# Redesigning an antibody against S-adenosylmethionine decarboxylase

The target is S-adenosylmethionine decarboxylase proenzyme from Bacillota.

Target sequence: MRALGRHVLAEVYGCSFEILNDIKKVEEIMVKAALEAGAEIREVCFHKFSPQGVSGVVVISESHLAIHTWPELGYAAVDVFTCGERVNPWDACRYLTEKFKAADVHATEIERGVIEPPQAAAVNL

Starting antibody Fv, numbered sequentially along each chain: VH: EVQLLESGGGLVQPGGSLRLSCAASGFTFSDYNMMWVRQAPGKGLEWVSSIQDYGNRTFYADTVKGRFTISRDNSKNTLYLQMNSLRAEDTAVYYCARSSDFSFLVMEYWGQGTLVTVSS VL: QSALTQPASVSGSPGQSITISCTGTSSNIGFLNAVSWYQQHPGKAPKLMIYDVSERPSGVSNRFSGSKSGNTASLTISGLQAEDEADYYCSSITRNNKGVFGTGTKVTVL

Here is the predicted structure of the unmutated complex.
Amino acid sequence: MRALGRHVLAEVYGCSFEILNDIKKVEEIMVKAALEAGAEIREVCFHKFSPQGVSGVVVISESHLAIHTWPELGYAAVDVFTCGERVNPWDACRYLTEKFKAADVHATEIERGVIEPPQAAAVNL
Amino acid sequence: EVQLLESGGGLVQPGGSLRLSCAASGFTFSDYNMMWVRQAPGKGLEWVSSIQDYGNRTFYADTVKGRFTISRDNSKNTLYLQMNSLRAEDTAVYYCARSSDFSFLVMEYWGQGTLVTVSS
Amino acid sequence: QSALTQPASVSGSPGQSITISCTGTSSNIGFLNAVSWYQQHPGKAPKLMIYDVSERPSGVSNRFSGSKSGNTASLTISGLQAEDEADYYCSSITRNNKGVFGTGTKVTVL
Repeated sequence: MRALGRHVLAEVYGCSFEILNDIKKVEEIMVKAALEAGAEIREVCFHKFSPQGVSGVVVISESHLAIHTWPELGYAAVDVFTCGERVNPWDACRYLTEKFKAADVHATEIERGVIEPPQAAAVNL
Repeated sequence: EVQLLESGGGLVQPGGSLRLSCAASGFTFSDYNMMWVRQAPGKGLEWVSSIQDYGNRTFYADTVKGRFTISRDNSKNTLYLQMNSLRAEDTAVYYCARSSDFSFLVMEYWGQGTLVTVSS
Repeated sequence: QSALTQPASVSGSPGQSITISCTGTSSNIGFLNAVSWYQQHPGKAPKLMIYDVSERPSGVSNRFSGSKSGNTASLTISGLQAEDEADYYCSSITRNNKGVFGTGTKVTVL
């Protein structure tokens, strides 16, 4: 049984307020992380909140990356979801945590789309 | 001081092969992405290929994909470009370039170049 | 894959400011703030002058400045000097992490 995708959920700690509150820098880091991991970018959508914080999504051919920042806490929640084998989500996660200059990172991989074929009608044997 | 020294250029016939080397010094080689850029005589710059710091990913221009292979040996501080099925349009000076610390495709330091001539 | 478009030549007198344009598409220049500029004197390797649109490496004069609007990046050289006479190339990246250079601009100091 094979999963359809790999989903890395990362807790990113100890980042500067200035980096996490800068929508242009956050977008650049997330897009570069996808490119470094060998992904092809389809769409990019980022939003700056008042009084602070950034949320955004990078859509790639193999699924997506997403982020939401709490600059006042030095914290970001990041997810990297990939399908197929061309892109390793941990490569993107490593790049972005280094570029954010995180002091600490806690990350977990979850398999997504664990699909079994529908069970065939029982054979009376 | 960061230094990059290309070697292995020369005259080769069409369809032939050549391997370029780039010796690196003055920095921790395994910390940096590396690149090849070429310049045909009297022409502009053309990006050829890039490789990640541990060789884990490689990228190629469409004009060379399938014919050229970039590689590195971090124990020898050396970048390589294996060029197969060479064509006349591959005639150029080939530059080795180092990226910035955390940027990809920013060519911060350059070697002096090595000339490859593909001619009958 | 197409090269970024630059004017073939730009000239200016000493002390003037000149601007070199670099035009691409929404898939390269318009995609990301990953624009670099390189100076190349005859017979020499290129030298990085500007990265990330407007950042100067250490040792590059503040006479060099960069900007971007839409699909067009610009390099401005203020206080033009004789040593600025060289070829200048812009570069960027594509959506699949491939490099692209501009066609090059010869700067002449009159």

Every structure and every change in binding here is computed, not measured.

## Variant 1

Replacing light phenylalanine 31 with glycine, arginine 95 with leucine and asparagine 97 with aspartate gives a variant that seems, in the prediction, to bind far less strongly than the starting design. No reliable pose emerges.

In the starting design, light Phe31 rests against target Val31 and Ile41, light Arg95 pairs backbones with target Ile41, and light Asn97 hydrogen-bonds to the backbone of target Leu35. Glycine removes a hydrophobic surface, and aspartate cannot donate a side-chain hydrogen bond, so either could contribute.

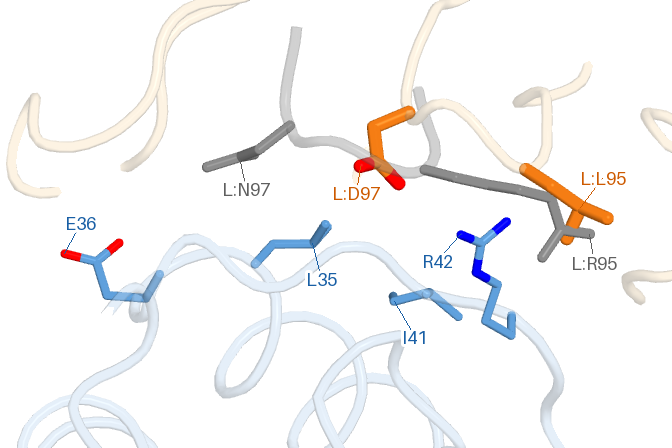
Light arginine 95 to leucine and asparagine 97 to aspartate near target Leu35 and Ile41, with old side chains gray, new ones orange and target residues blue. Dashes in these pictures mark polar contacts in a single prediction; the discussion ignores those that don't recur across predictions.

## Variant 2

Heavy arginine 57 to phenylalanine, light aspartate 52 to glutamate and light asparagine 96 to phenylalanine are together predicted to be very detrimental to binding. The complex cannot be placed with confidence.

Heavy Arg57, in CDR-H2, hydrogen-bonds to the backbones of target Ala37 and Arg86 and forms a salt bridge with Asp91. A phenyl ring can do neither. The other replacements may disturb light Asp52's salt bridge to target Lys32 and light Asn96's contact with target Glu40.

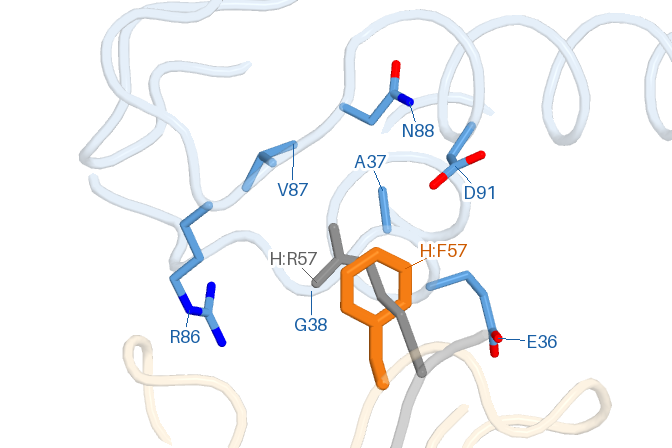
Heavy arginine 57 to phenylalanine, with target Ala37, Gly38, Arg86 and Asp91.

## Variant 3

Through heavy glutamine 52 to arginine, asparagine 56 to aspartate and arginine 57 to alanine, the predicted affinity rises. This variant becomes the incumbent.

The pose shifts, and heavy Arg52 takes over much of Arg57's job, lying against target Ala37 and Gly38 and forming the salt bridge with Asp91. It also keeps Gln52's hydrogen bond to the backbone of target Glu36. Heavy Ala57 and Asp56 now meet target Arg86, while heavy Ser103 gains a hydrogen bond to target Glu36 and heavy Asn33 loses one. Losing the arginine at 57 may be tolerable because another covers the same patch.

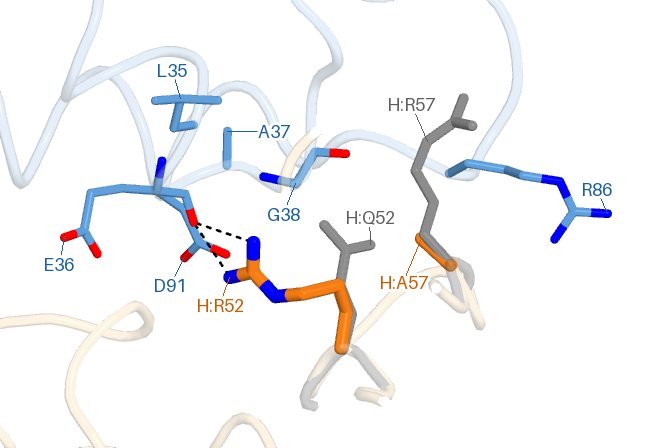
Heavy arginine 57 to alanine and glutamine 52 to arginine, with the old binder laid onto the new pose near target Glu36, Arg86 and Asp91.

## Variant 4

With heavy aspartate 56 to glycine, heavy phenylalanine 59 to asparagine and light threonine 94 to serine, the variant is expected to bind about as strongly as the incumbent, which stays.

This looks like an even trade. Heavy position 59 gives up its contact with target Gly38 and Glu40 for a hydrogen bond to Arg86. Heavy position 56 loses its backbone hydrogen bond to that arginine, but heavy Ala57 gains one. Light position 94 only grazes target Leu35 either way.

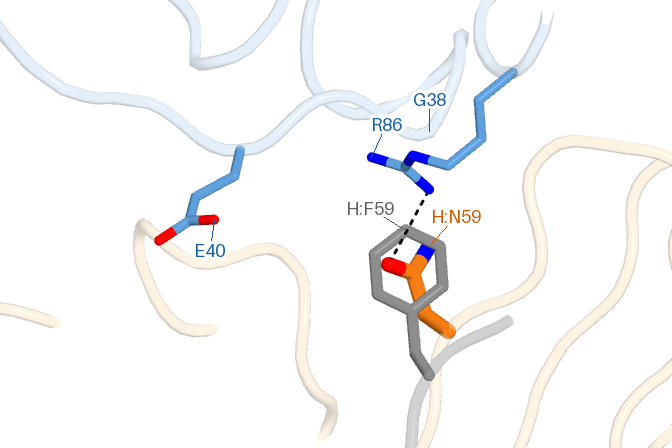
Heavy phenylalanine 59 to asparagine, with target Gly38, Glu40 and Arg86.

## Variant 5

As far as modelled binding goes, light alanine 34 to tyrosine with light asparagine 97 to tyrosine is a large setback, leaving no trustworthy pose.

In the incumbent, light Asn97 in CDR-L3 hydrogen-bonds to the backbones of target Leu35 and Ala39, where a helix gives way to a loop. A compact amide suits such a spot, and tyrosine is unlikely to reproduce its geometry. The other new ring replaces an alanine that just brushes target Lys32, and may add crowding.

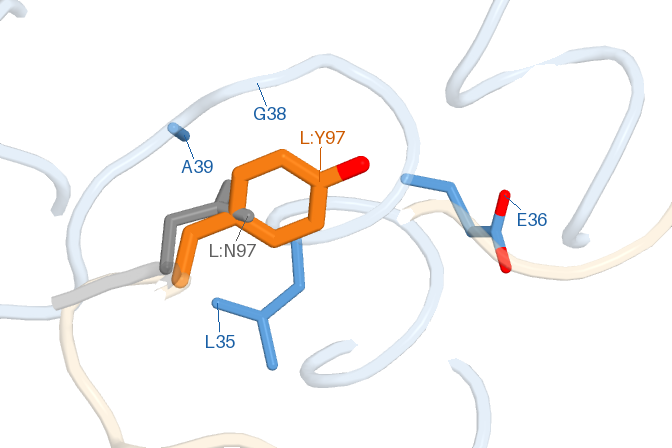
Light asparagine 97 to tyrosine, laid onto the earlier design's pose beside target Leu35 and Ala39.

## Variant 6

The binder is modified through heavy alanine 57 to glutamate, light isoleucine 93 to methionine and light asparagine 96 to lysine, and its computed affinity falls sharply. Its position on the target becomes uncertain.

Heavy Ala57 sits against target Arg86, so glutamate might look like a natural partner, though it would be next to the already acidic heavy Asp56. Light Ile93 and Asn96 make only glancing contacts, and the contacts do not explain a loss this large.

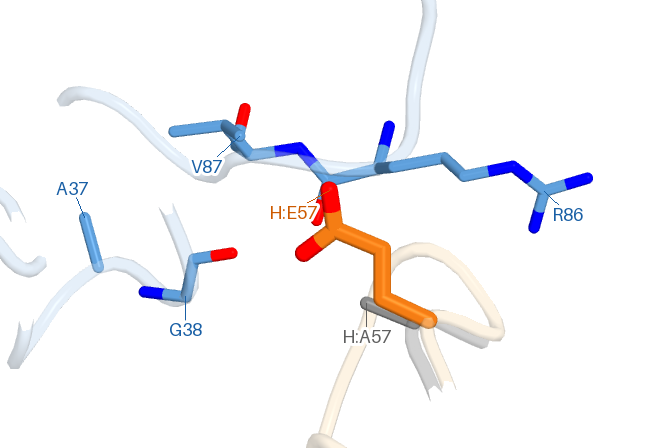
Heavy alanine 57 to glutamate, laid onto the earlier design's pose near target Gly38 and Arg86.

## Variant 7

The variant carrying heavy phenylalanine 104 to lysine and light glycine 99 to serine appears, by prediction, to bind more strongly than the incumbent, and takes its place.

Heavy Phe104, in CDR-H3, lies against two acidic target residues, Glu36 and Asp91. Lysine keeps the backbone hydrogen bond to Glu36 and adds a salt bridge to Asp91, a plausibly better match for this patch. Light position 99 has no steady target contact before or after, although an indirect contribution cannot be excluded.

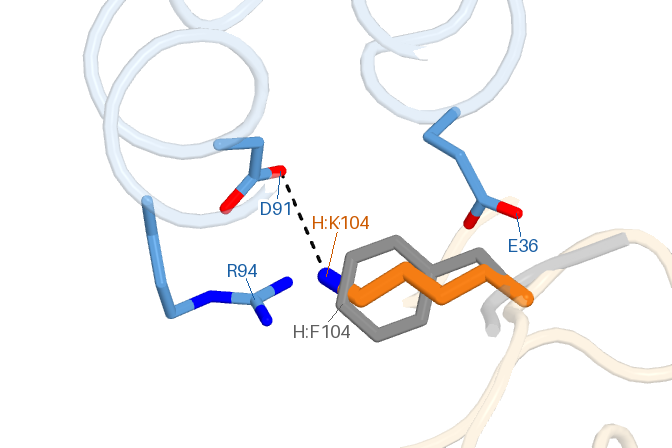
Heavy phenylalanine 104 to lysine, with target Glu36, Asp91 and Arg94.

## Variant 8

For predicted binding, light leucine 32 to tryptophan with light asparagine 97 to histidine is strongly detrimental. No convincing complex results.

Light Leu32, in CDR-L1, nestles against Val31 and Lys32 on the target helix, where tryptophan may be too bulky. Histidine can donate a hydrogen bond, but its ring may not reach the target backbone as light Asn97 does.

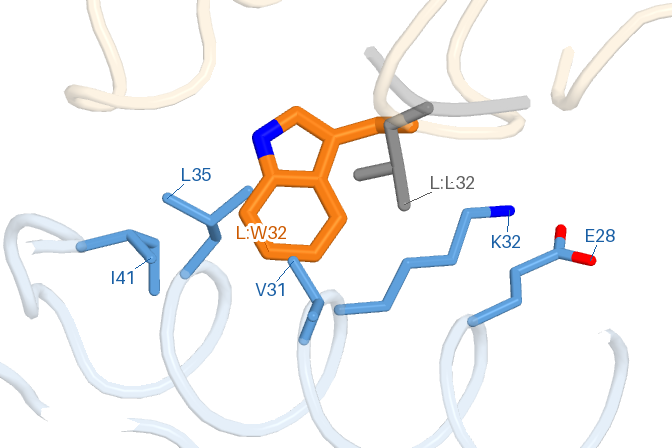
Light leucine 32 to tryptophan, laid onto the earlier design's pose near target Glu28, Val31 and Lys32.

## Variant 9

With heavy aspartate 53 to glycine, aspartate 56 to glutamine and valine 106 to isoleucine, the modelled affinity rises. All three replacements pass into the new incumbent.

Heavy Asp53 sits close to target Asp91, and glycine probably relieves that like-charge repulsion. Heavy Gln56 leans on target Arg86, where Asp56 no longer held a steady contact. Heavy position 106 has no lasting target contact in either form.

Heavy Arg52 gains a hydrogen bond to the backbone of target Leu35, and heavy Lys104 settles against target Glu36. Both lose their salt bridges to target Asp91, so those bridges do not appear essential.

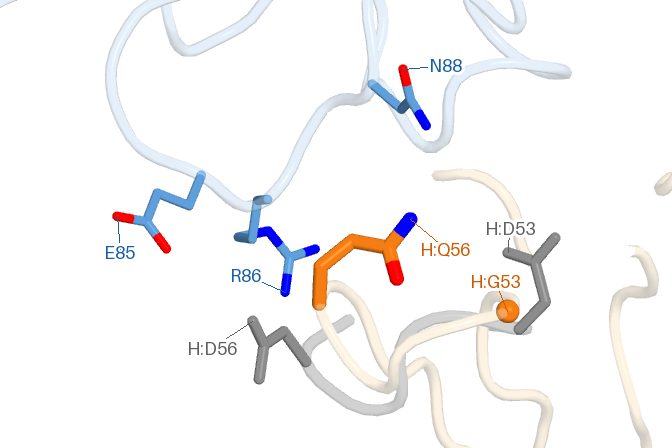
Heavy aspartate 56 to glutamine and aspartate 53 to glycine, with target Glu85, Arg86 and Asn88.

## Variant 10

Heavy glutamine 56 to glycine, heavy serine 99 to tyrosine and light phenylalanine 31 to valine give a variant predicted to bind much more weakly than the incumbent, with no dependable pose.

Glycine at heavy 56 gives up the side chain touching target Arg86, but it was tolerated in variant 4. That points tentatively to the other replacements. Valine offers target Val31 less surface than light Phe31 does, and tyrosine at heavy 99, a position without steady target contact, could distort CDR-H3.

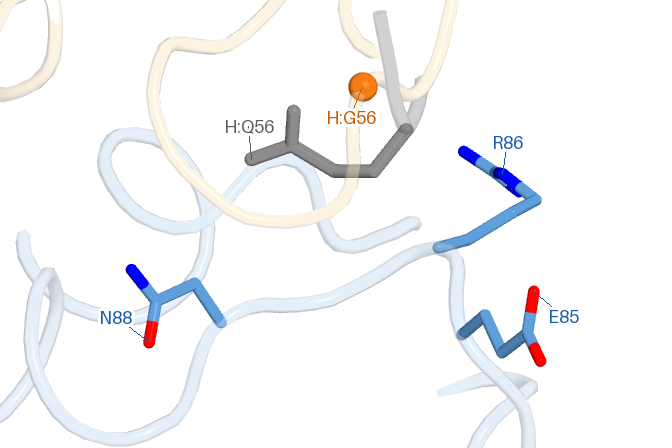
Heavy glutamine 56 to glycine, with target Glu85, Arg86 and Asn88.

## Variant 11

Taken together, heavy lysine 104 to tyrosine, light phenylalanine 31 to tryptophan and light aspartate 52 to serine are detrimental to predicted binding, and the incumbent stays.

Heavy Tyr104 keeps the contacts with target Glu36 but loses Asp91, and light Ser52 cannot form the salt bridge to target Lys32. Light Trp31 touches more of the target, reaching Leu35 and Ile41 as well as Val31. The extra hydrophobic contact apparently does not make up for removing charges that complement the target.

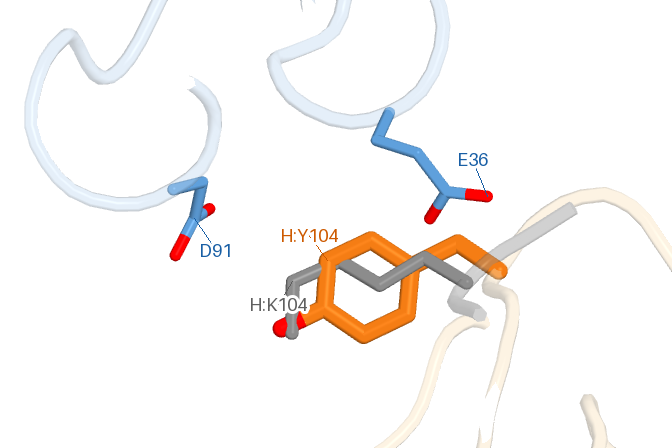
Heavy lysine 104 to tyrosine, with target Glu36 and Asp91.

## Variant 12

Through light threonine 94 to isoleucine, arginine 95 to serine and asparagine 97 to methionine, the expected affinity drops steeply, and the pose is left unresolved.

Serine could in principle keep light Arg95's backbone pairing with target Ile41, but offers less side chain to lie against it. Methionine cannot make light Asn97's side-chain hydrogen bonds. Light Thr94 only skims target Leu35, so any effect there may come through loop shape.

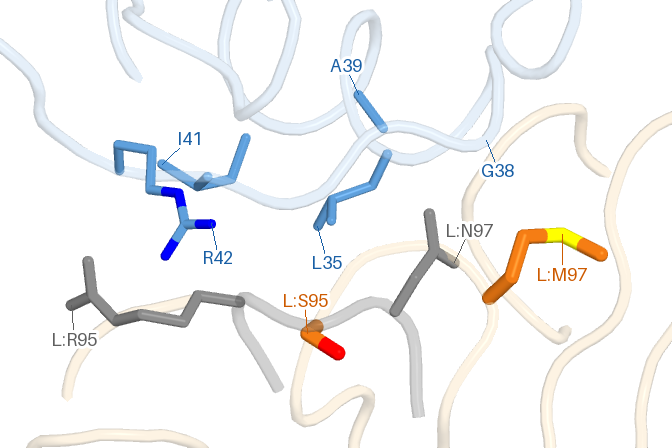
Light arginine 95 to serine and asparagine 97 to methionine, laid onto the earlier design's pose near target Leu35, Ala39 and Ile41.

## Variant 13

The variant with heavy glutamine 56 to glutamate, heavy leucine 105 to asparagine and light asparagine 97 to leucine seems, as modelled, to bind far less strongly than the incumbent. No clear binding arrangement is found.

Heavy Leu105 and light Asn97 both touch target Leu35, and exchanging their chemistries probably suits neither site. One loses a hydrophobic match, the other its hydrogen-bonding amide. Any attraction between heavy Glu56 and target Arg86 is not enough to compensate.

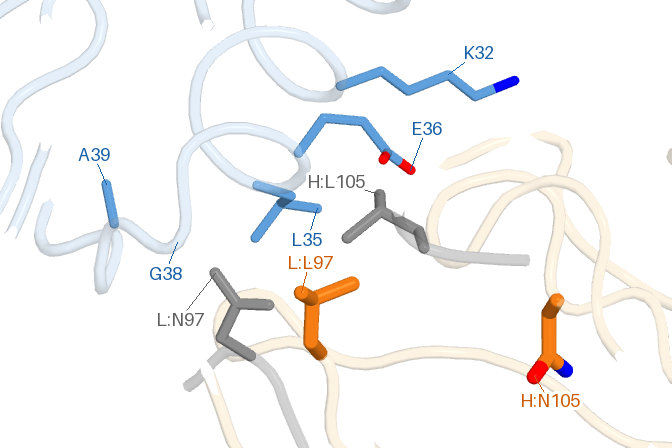
Light asparagine 97 to leucine and heavy leucine 105 to asparagine, laid out with target Leu35, Glu36 and Ala39.

## Variant 14

Where computed binding is concerned, light isoleucine 93 to glycine, arginine 95 to lysine and asparagine 96 to lysine are heavily detrimental, so the incumbent stays.

The contacts explain little. Light Lys95 preserves the interactions with target Ile41, and light Lys96 lies against target Glu40. Light Gly93 loses only a faint touch on target Leu35, while light Leu32 trades target Val31 for Leu35. Glycine may loosen CDR-L3, but that is conjecture.

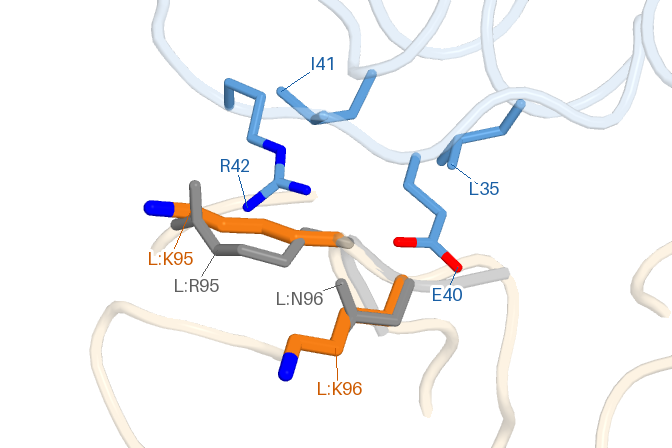
Light arginine 95 to lysine and asparagine 96 to lysine, with target Glu40 and Ile41.

## What the predictions favor

The best design is variant 9, which also carries the replacements from variants 3 and 7, apart from heavy position 56, now glutamine. It is predicted to bind far better than the starting design, with a confidently modelled interface.

Final sequence: VH: EVQLLESGGGLVQPGGSLRLSCAASGFTFSDYNMMWVRQAPGKGLEWVSSIRGYGQATFYADTVKGRFTISRDNSKNTLYLQMNSLRAEDTAVYYCARSSDFSKLIMEYWGQGTLVTVSS VL: QSALTQPASVSGSPGQSITISCTGTSSNIGFLNAVSWYQQHPGKAPKLMIYDVSERPSGVSNRFSGSKSGNTASLTISGLQAEDEADYYCSSITRNNKSVFGTGTKVTVL

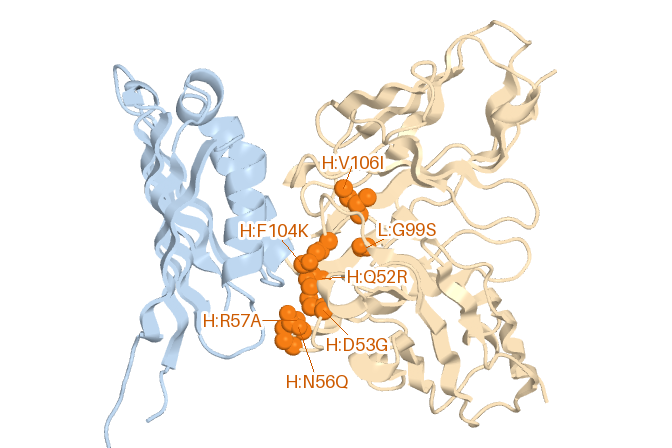
The whole final complex, with the target pale blue, the binder pale orange and side chains that differ from the start as orange spheres.

On the heavy chain, the predictions favor long, basic side chains around target Glu36 and Asp91: Arg52 to hydrogen-bond to the helix backbone and Lys104 to lie against the acids, with Ser103 also bonding to Glu36. Heavy Gln56 and a small Ala57 meet target Arg86, and hydrophobic heavy Leu105 covers target Leu35. An acid at heavy 53 or an aromatic ring at heavy 104 looks less suitable.

On the light chain, they favor the original contacts: hydrophobic Phe31 and Leu32 against target Val31, acidic Asp52 opposite target Lys32, Arg95 along target Ile41, and the Asn97 amide at the backbones of target Leu35 and Ala39. Because replacements always came in groups, no single position is proven decisive. Still, every variant that alters light 95, 96 or 97 fares far worse in the predictions, making that stretch the one to leave alone.